User: My target is a bacterial DUF2218 domain-containing protein. Where does my 91-residue minibinder sit on it?

Target: MIVLQIVPRAGTDAYKLLRDKVTHEARTWSWRNKAKTRLQHVQKRAGYIEVGSAEGVVVAQIVPAKESDQFFLAEKFIGRLIAWFADDLATINLQFLDVPRTKKKK

Starting binder: GISEVRFEVALPDENPSRREAERLVSRVIRAVGRARRRLARAAAARGERPSSSSLPLILTPPNRALVFFYSPDRDEALRLADAVRRELERQ

Structure prediction before any mutation:
Amino acid sequence: MIVLQIVPRAGTDAYKLLRDKVTHEARTWSWRNKAKTRLQHVQKRAGYIEVGSAEGVVVAQIVPAKESDQFFLAEKFIGRLIAWFADDLATINLQFLDVPRTKKKK
Amino acid sequence: GISEVRFEVALPDENPSRREAERLVSRVIRAVGRARRRLARAAAARGERPSSSSLPLILTPPNRALVFFYSPDRDEALRLADAVRRELERQ
Repeated sequence: MIVLQIVPRAGTDAYKLLRDKVTHEARTWSWRNKAKTRLQHVQKRAGYIEVGSAEGVVVAQIVPAKESDQFFLAEKFIGRLIAWFADDLATINLQFLDVPRTKKKK
Repeated sequence: GISEVRFEVALPDENPSRREAERLVSRVIRAVGRARRRLARAAAARGERPSSSSLPLILTPPNRALVFFYSPDRDEALRLADAVRRELERQ
């Protein structure tokens, strides 16, 4: 499982930037829900990204349809974050949590 | 204790284009994914459970990705770092 923190430069709200970009301009990403907490790629079968905010920092969790889709979603999302907001972001933190044990009978 | 192994992947240009930076991030993410699958496959072939290592990646746009590994087993952390490095070289 992949989780992210998107840390803006001082004086910037990364969630507001992301929300406004996806809502008004983006073509490859859209909101899956009215609450604007679930991002989807145009390849909708890959799953979605759960998005929240803490003090201008975007906190995200990749929710893939299958395990391999998590790398597809992470790659496409982070590539867009760099393309859209390279001048607004300080860091993008990513943690790789291990494979869920529920796929094994043991 | 916990062992940490880390390395940095950087573009040679201090002022790369955004597309070059995107390609670096994409390369690193794919390399990590392929390395993890390859090591999990090798462990399964030996009848072993894959290790539960946390793999933090810190991306400092536009030109650097810091990749590091934590494991209670230093040799495991080194193997994982080497696997990621080899995947980057294959690209």

Expert: The site combines a target helix, around F71 to D87, with a target strand, A90 to L97. The binder's first helix lies against both, and its second strand pairs with the target strand through backbone hydrogen bonds. All structures here are modelled, and the binding effects are predicted from them rather than measured.

User: Could L57Q cost the binder some of its grip on the target?

Expert: Yes, the predicted grip loosens. L57, on the binder's second strand, makes a backbone hydrogen bond with target L94 and rests against it. A polar glutamine probably suits that greasy neighbour poorly, but the variant cannot be placed reliably, so its contacts are unknown. The starting design remains the incumbent, the best so far.

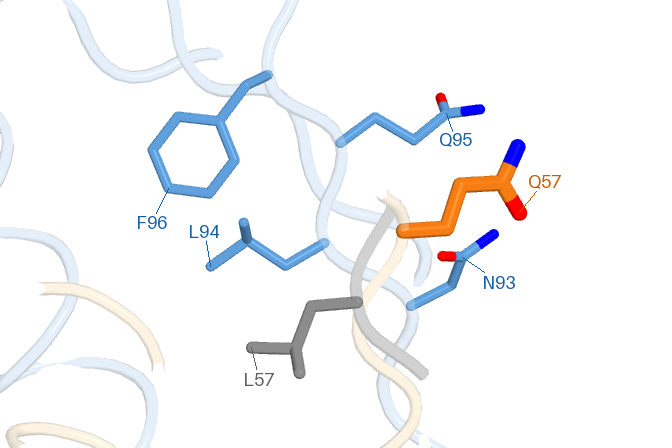
L57Q beside target N93, L94, Q95 and F96, with the old side chain gray, the new one orange and target residues blue. In every panel, a dashed line is a polar contact in that particular model; the text follows the consensus of the predictions, so the two can differ.

User: Sort P56R into one of three bins: stronger binder, weaker binder, or no change.

Expert: Stronger binder, as modelled. Proline in this strand position only grazes target L94 and Q95, and arginine merely brushes those and N93. Elsewhere, binder V25 gains contact with target I82, and binder I29 with target A74. Since proline fits strands poorly, its removal may help the binder settle. P56R is carried forward.

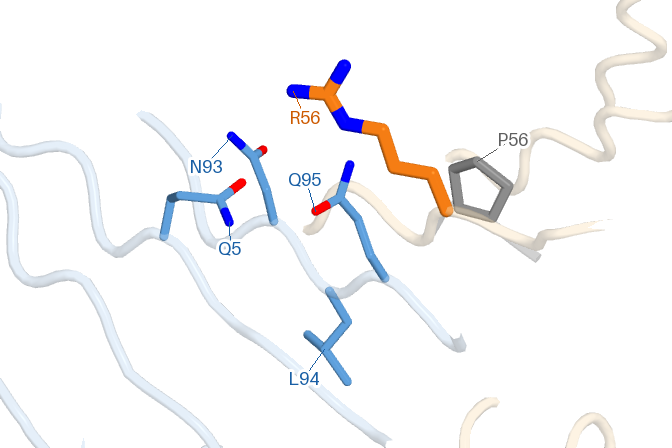
P56R with target Q5, N93, L94 and Q95.

User: Is the R30Y variant a stronger binder?

Expert: No, it is predicted to bind about as well. R30, on the binder's first helix, forms a salt bridge with target E75. Tyrosine hydrogen-bonds to E75 instead and leans on both it and target F71, apparently an even trade. The incumbent keeps R30.

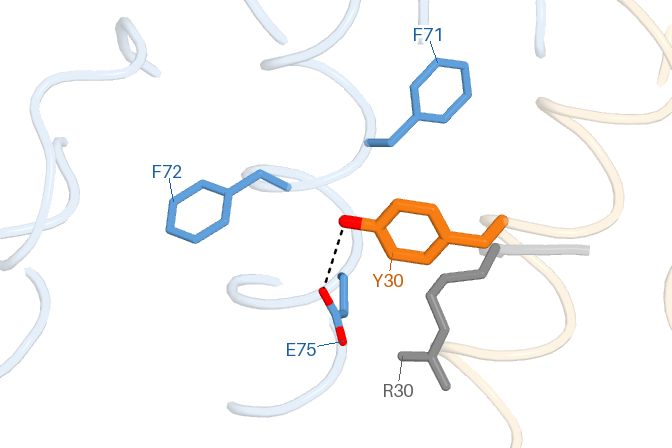
R30Y with target F71, F72 and E75.

User: I'm worried V32I might wreck binding. Should I be?

Expert: No, it is expected to enhance it. Both side chains reach from the binder's helix to target F96, and isoleucine's extra carbon may fill the space beside the ring more snugly. Binder L57 also gains contact with F96, and binder L59 with target L94. V32I joins the incumbent.

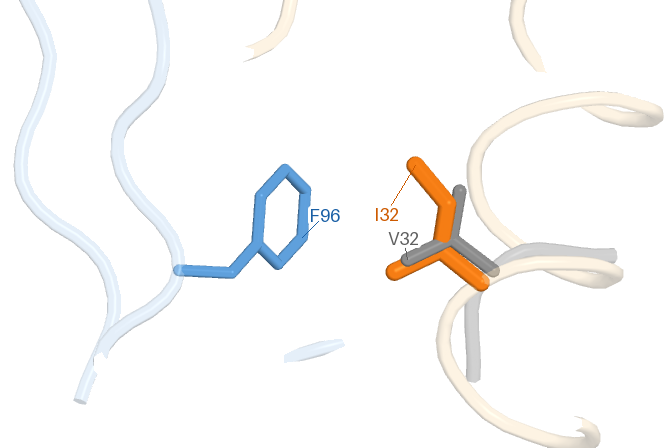
V32I with target F96.

User: What's the effect of V25A on binding to the target?

Expert: Positive, and the predicted gain is large. V25, on the binder's helix, presses against target I78 and I82, which alanine hardly reaches. Binder R18 now meets target A86 and binder E22 meets target I82, though binder L59 loses target L94. A smaller side chain plausibly lets the two helices sit together better. V25A is kept.

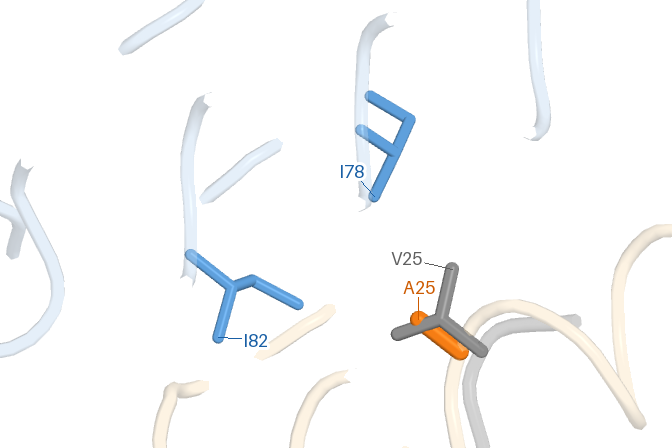
V25A with target I78 and I82.

User: Could E22R loosen the binder's grip?

Expert: No, the computed grip stays about as before. E22, on the binder's helix, lies against target G79, I82 and A83. Arginine keeps those contacts and adds a hydrogen bond to the G79 backbone, but brings its positive charge near target R80. Repulsion may cancel the gain, and the incumbent stands.

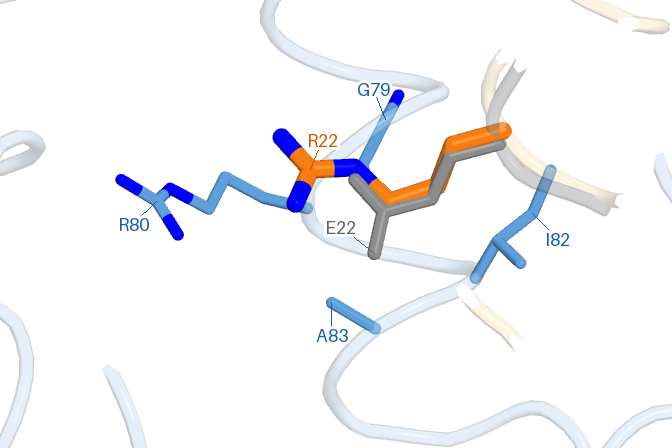
E22R with target G79, R80, I82 and A83.

User: Which bin does L55P fall into: stronger, weaker, or no change?

Expert: No real change is predicted. On the binder's strand, proline preserves both leucine's backbone hydrogen bond with target F96 and its contact with that residue, which may be why it is tolerated here. Binder I29 gains target L94, while binder R18 and E22 lose target A86 and A83, respectively. The replacement is not kept.

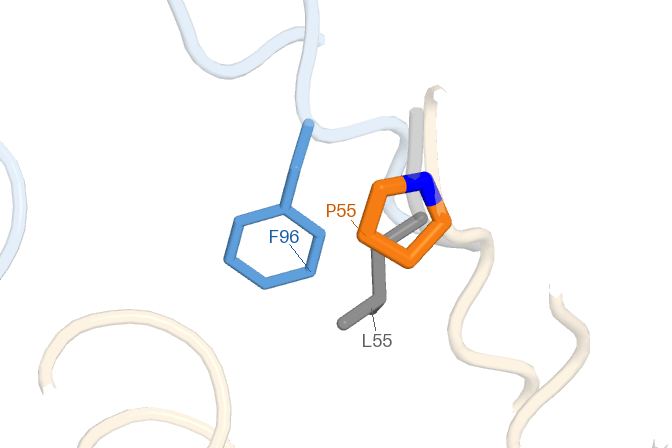
L55P with target F96.

User: Does L57T make a stronger binder?

Expert: No, it is predicted to be far weaker. Threonine retains the strand's backbone hydrogen bond with target L94 but gives up leucine's nonpolar contacts with target L94 and F96. Binder E22 also loses target I82 and A83, although binder L59 gains target I78. Strand pairing alone seems insufficient, with threonine too short and polar to cover this patch. L57 stays.

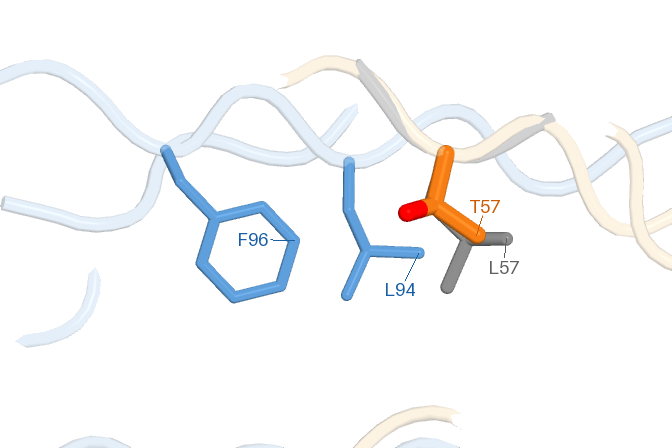
L57T with target L94 and F96.

User: Should I worry that G33V might harm binding?

Expert: Yes, binding is predicted to worsen. G33, on the binder's helix, only skims target F71, whereas valine makes full contact. Binder R56 and I58 gain target Q95 and N93, respectively, but binder I29 loses target A74 and E75. The added bulk may wedge the helices apart there. The incumbent keeps glycine.

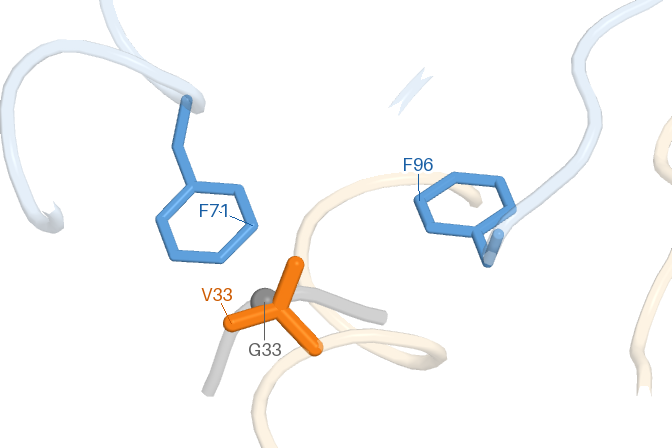
G33V with target F71 and F96.

User: How does L59M affect binding?

Expert: Negatively, in the prediction. Methionine keeps the binder strand's backbone hydrogen bond with target I92 but loses leucine's side-chain contact with it. Binder R18 and E22 lose target A86 and I82, respectively, while binder A25 gains target I78. The flexible, unbranched chain may fit I92 less well. The incumbent is unchanged.

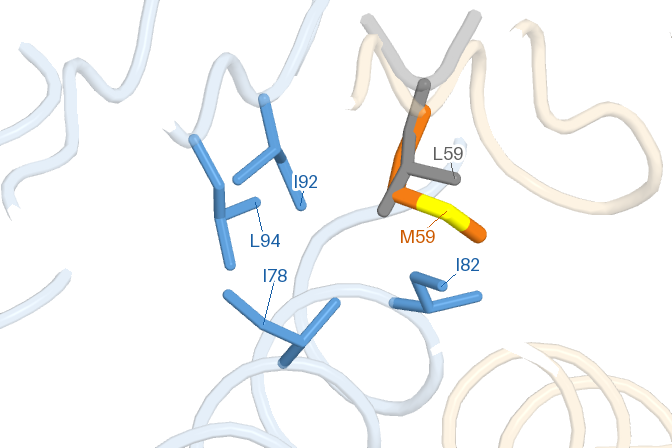
L59M with target I78, I82, I92 and L94.

User: Could L55I cost the binder some grip?

Expert: No, the modelled grip tightens. Like leucine, isoleucine touches target F96 and hydrogen-bonds to its backbone, and nearby binder S53 gains a hydrogen bond to target D98. Isoleucine branches close to the backbone and favors strand geometry, so it may steady this end of the strand and the adjoining loop. L55I enters the incumbent.

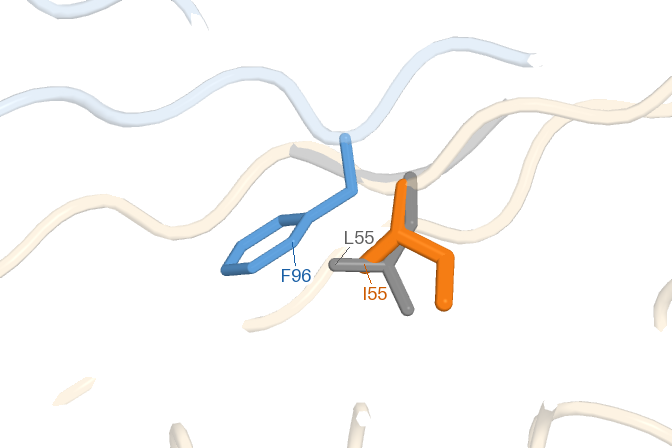
L55I with target F96.

User: Sort R30N for this round: stronger, weaker, or no change.

Expert: Essentially no change, as computed. Asparagine swaps the binder helix's salt bridge and packing with target E75 for a hydrogen bond. Binder R36 moves its salt bridge from target D98 to target E67 and reaches the target's D98 backbone and P100, while binder S53 loses its hydrogen bonds to D98. These shifts appear to balance, and R30 stays.

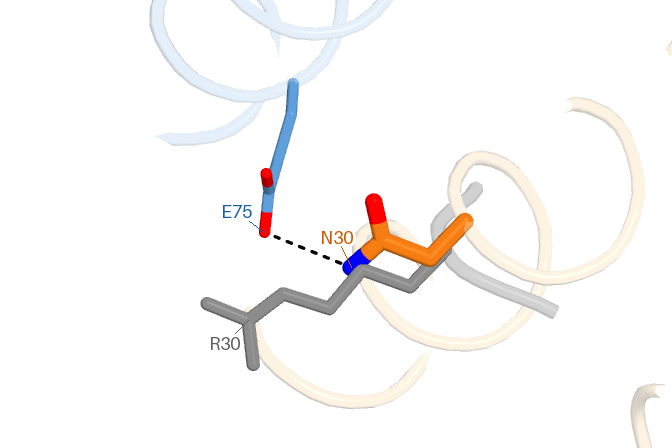
R30N with target E75.

User: Is the L59R variant a stronger binder?

Expert: No, its predicted binding is much weaker. Arginine keeps the strand's backbone bond and contact with target I92 and also reaches target I78. Binder A25 gains I78 too, while binder I58 loses target T91. Those contacts hardly explain so large a drop, but placing a charge among nonpolar side chains is a likely cost. The incumbent stands.

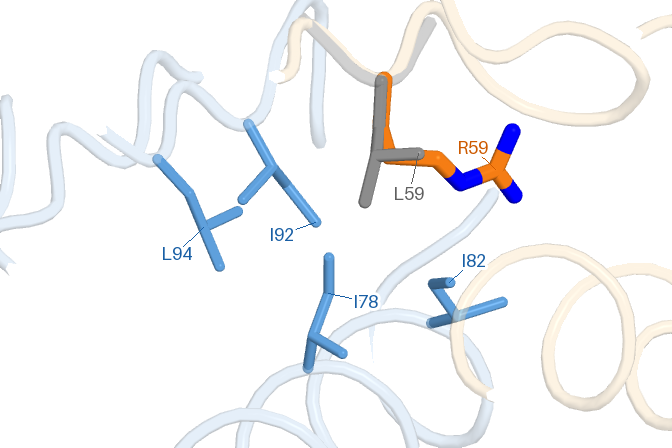
L59R with target I78, I82, I92 and L94.

User: I'm worried A25L might wreck binding. Is that justified?

Expert: Yes, binding is predicted to worsen sharply. Alanine scarcely reaches target I78 and I82, whereas leucine pushes out from the binder's helix against both. Binder P61 gains target I82, but binder E22 loses target A83. Together with the valine comparison, this suggests there is little room between the helices here. A25 stays.

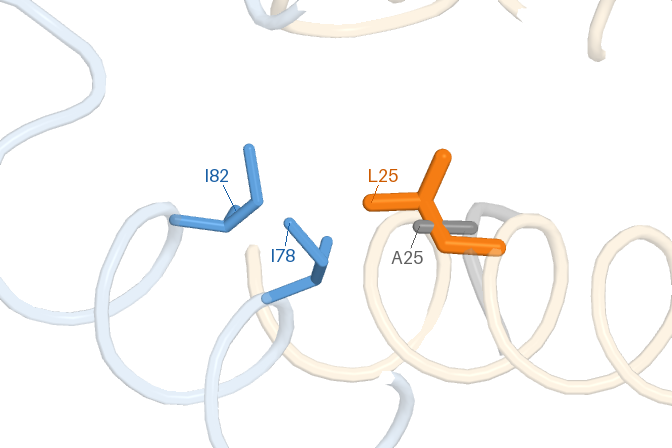
A25L with target I78 and I82.

User: What's the effect of L59Y?

Expert: Neutral, by prediction. Tyrosine preserves the strand's backbone bond and contact with target I92 and adds target I82, so its ring seems an adequate substitute for leucine. Binder A25 gains target I78. Binder R36 trades its salt bridge with target D98 for one with target E67 and a bond to the D98 backbone, and binder S53 loses its bonds to D98. The incumbent keeps leucine.

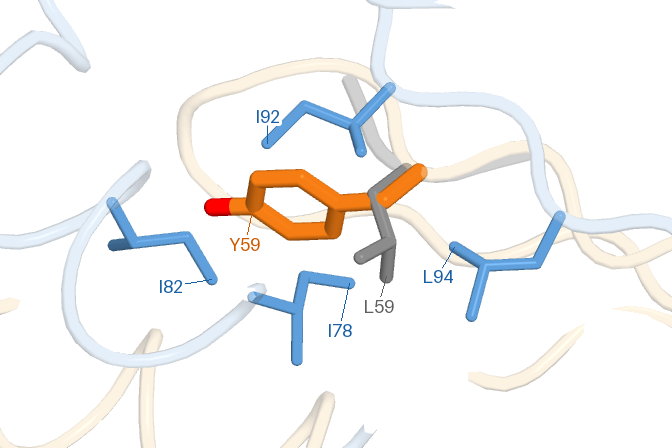
L59Y with target I78, I82, I92 and L94.

User: Could R56S weaken the binder's hold on the target?

Expert: No, the predicted hold is much the same. Arginine only brushes target N93, L94 and Q95, and serine brushes the latter two. This supports the idea that the earlier gain at this strand position comes from removing proline. The incumbent retains R56.

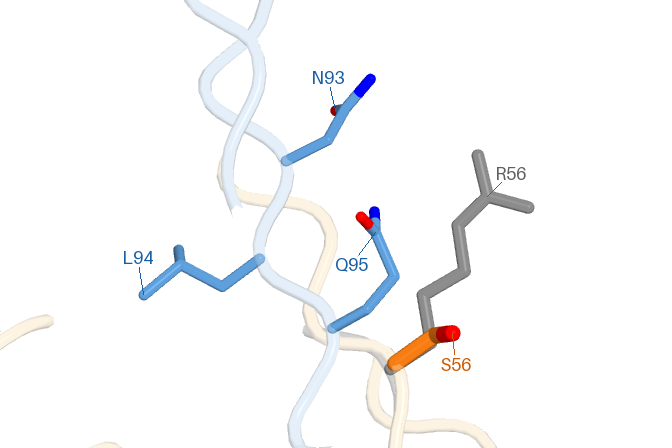
R56S with target N93, L94 and Q95.

User: Which design ranks highest overall?

Expert: The one carrying V25A+V32I+L55I+P56R. It is predicted to bind far better than the start, and its interface is modelled with confidence.

Final binder: GISEVRFEVALPDENPSRREAERLASRVIRAIGRARRRLARAAAARGERPSSSSIRLILTPPNRALVFFYSPDRDEALRLADAVRRELERQ

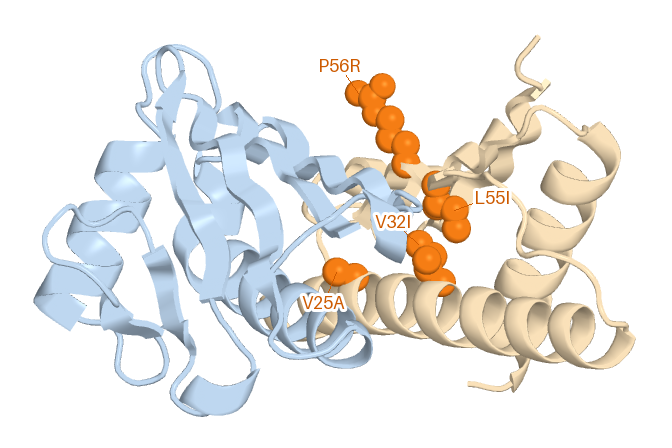
The whole final complex, with the target pale blue, the binder pale orange and the side chains that differ from the start as orange spheres.

User: So what does this target want from a binder?

Expert: The predictions favor a binder strand whose positions 55, 57 and 59 pair with the backbone of target F96, L94 and I92 and cover them with nonpolar side chains. That means isoleucine at 55, leucine at 57, and leucine or tyrosine at 59. They disfavor glutamine or threonine at 57, methionine and especially arginine at 59, and proline at 56, where arginine and serine serve alike.

On the binder's helix, they favor isoleucine at 32 against target F96 and small residues where space seems tight: alanine at 25, facing target I78 and I82, and glycine at 33, facing target F71. Added bulk at 25 or 33 makes more direct contact yet lowers predicted binding. Binder I29 also lies against the target helix, though no round varies it.

Polar contacts complete the modelled interface, linking binder R18 to target D87, binder S26 and R30 to target E75, and binder R36 and S53 to target D98. The replacements tried at binder 22 and 30 change little, so the predictions favor attending first to the nonpolar fit along the strand and to leaving the helices room to meet.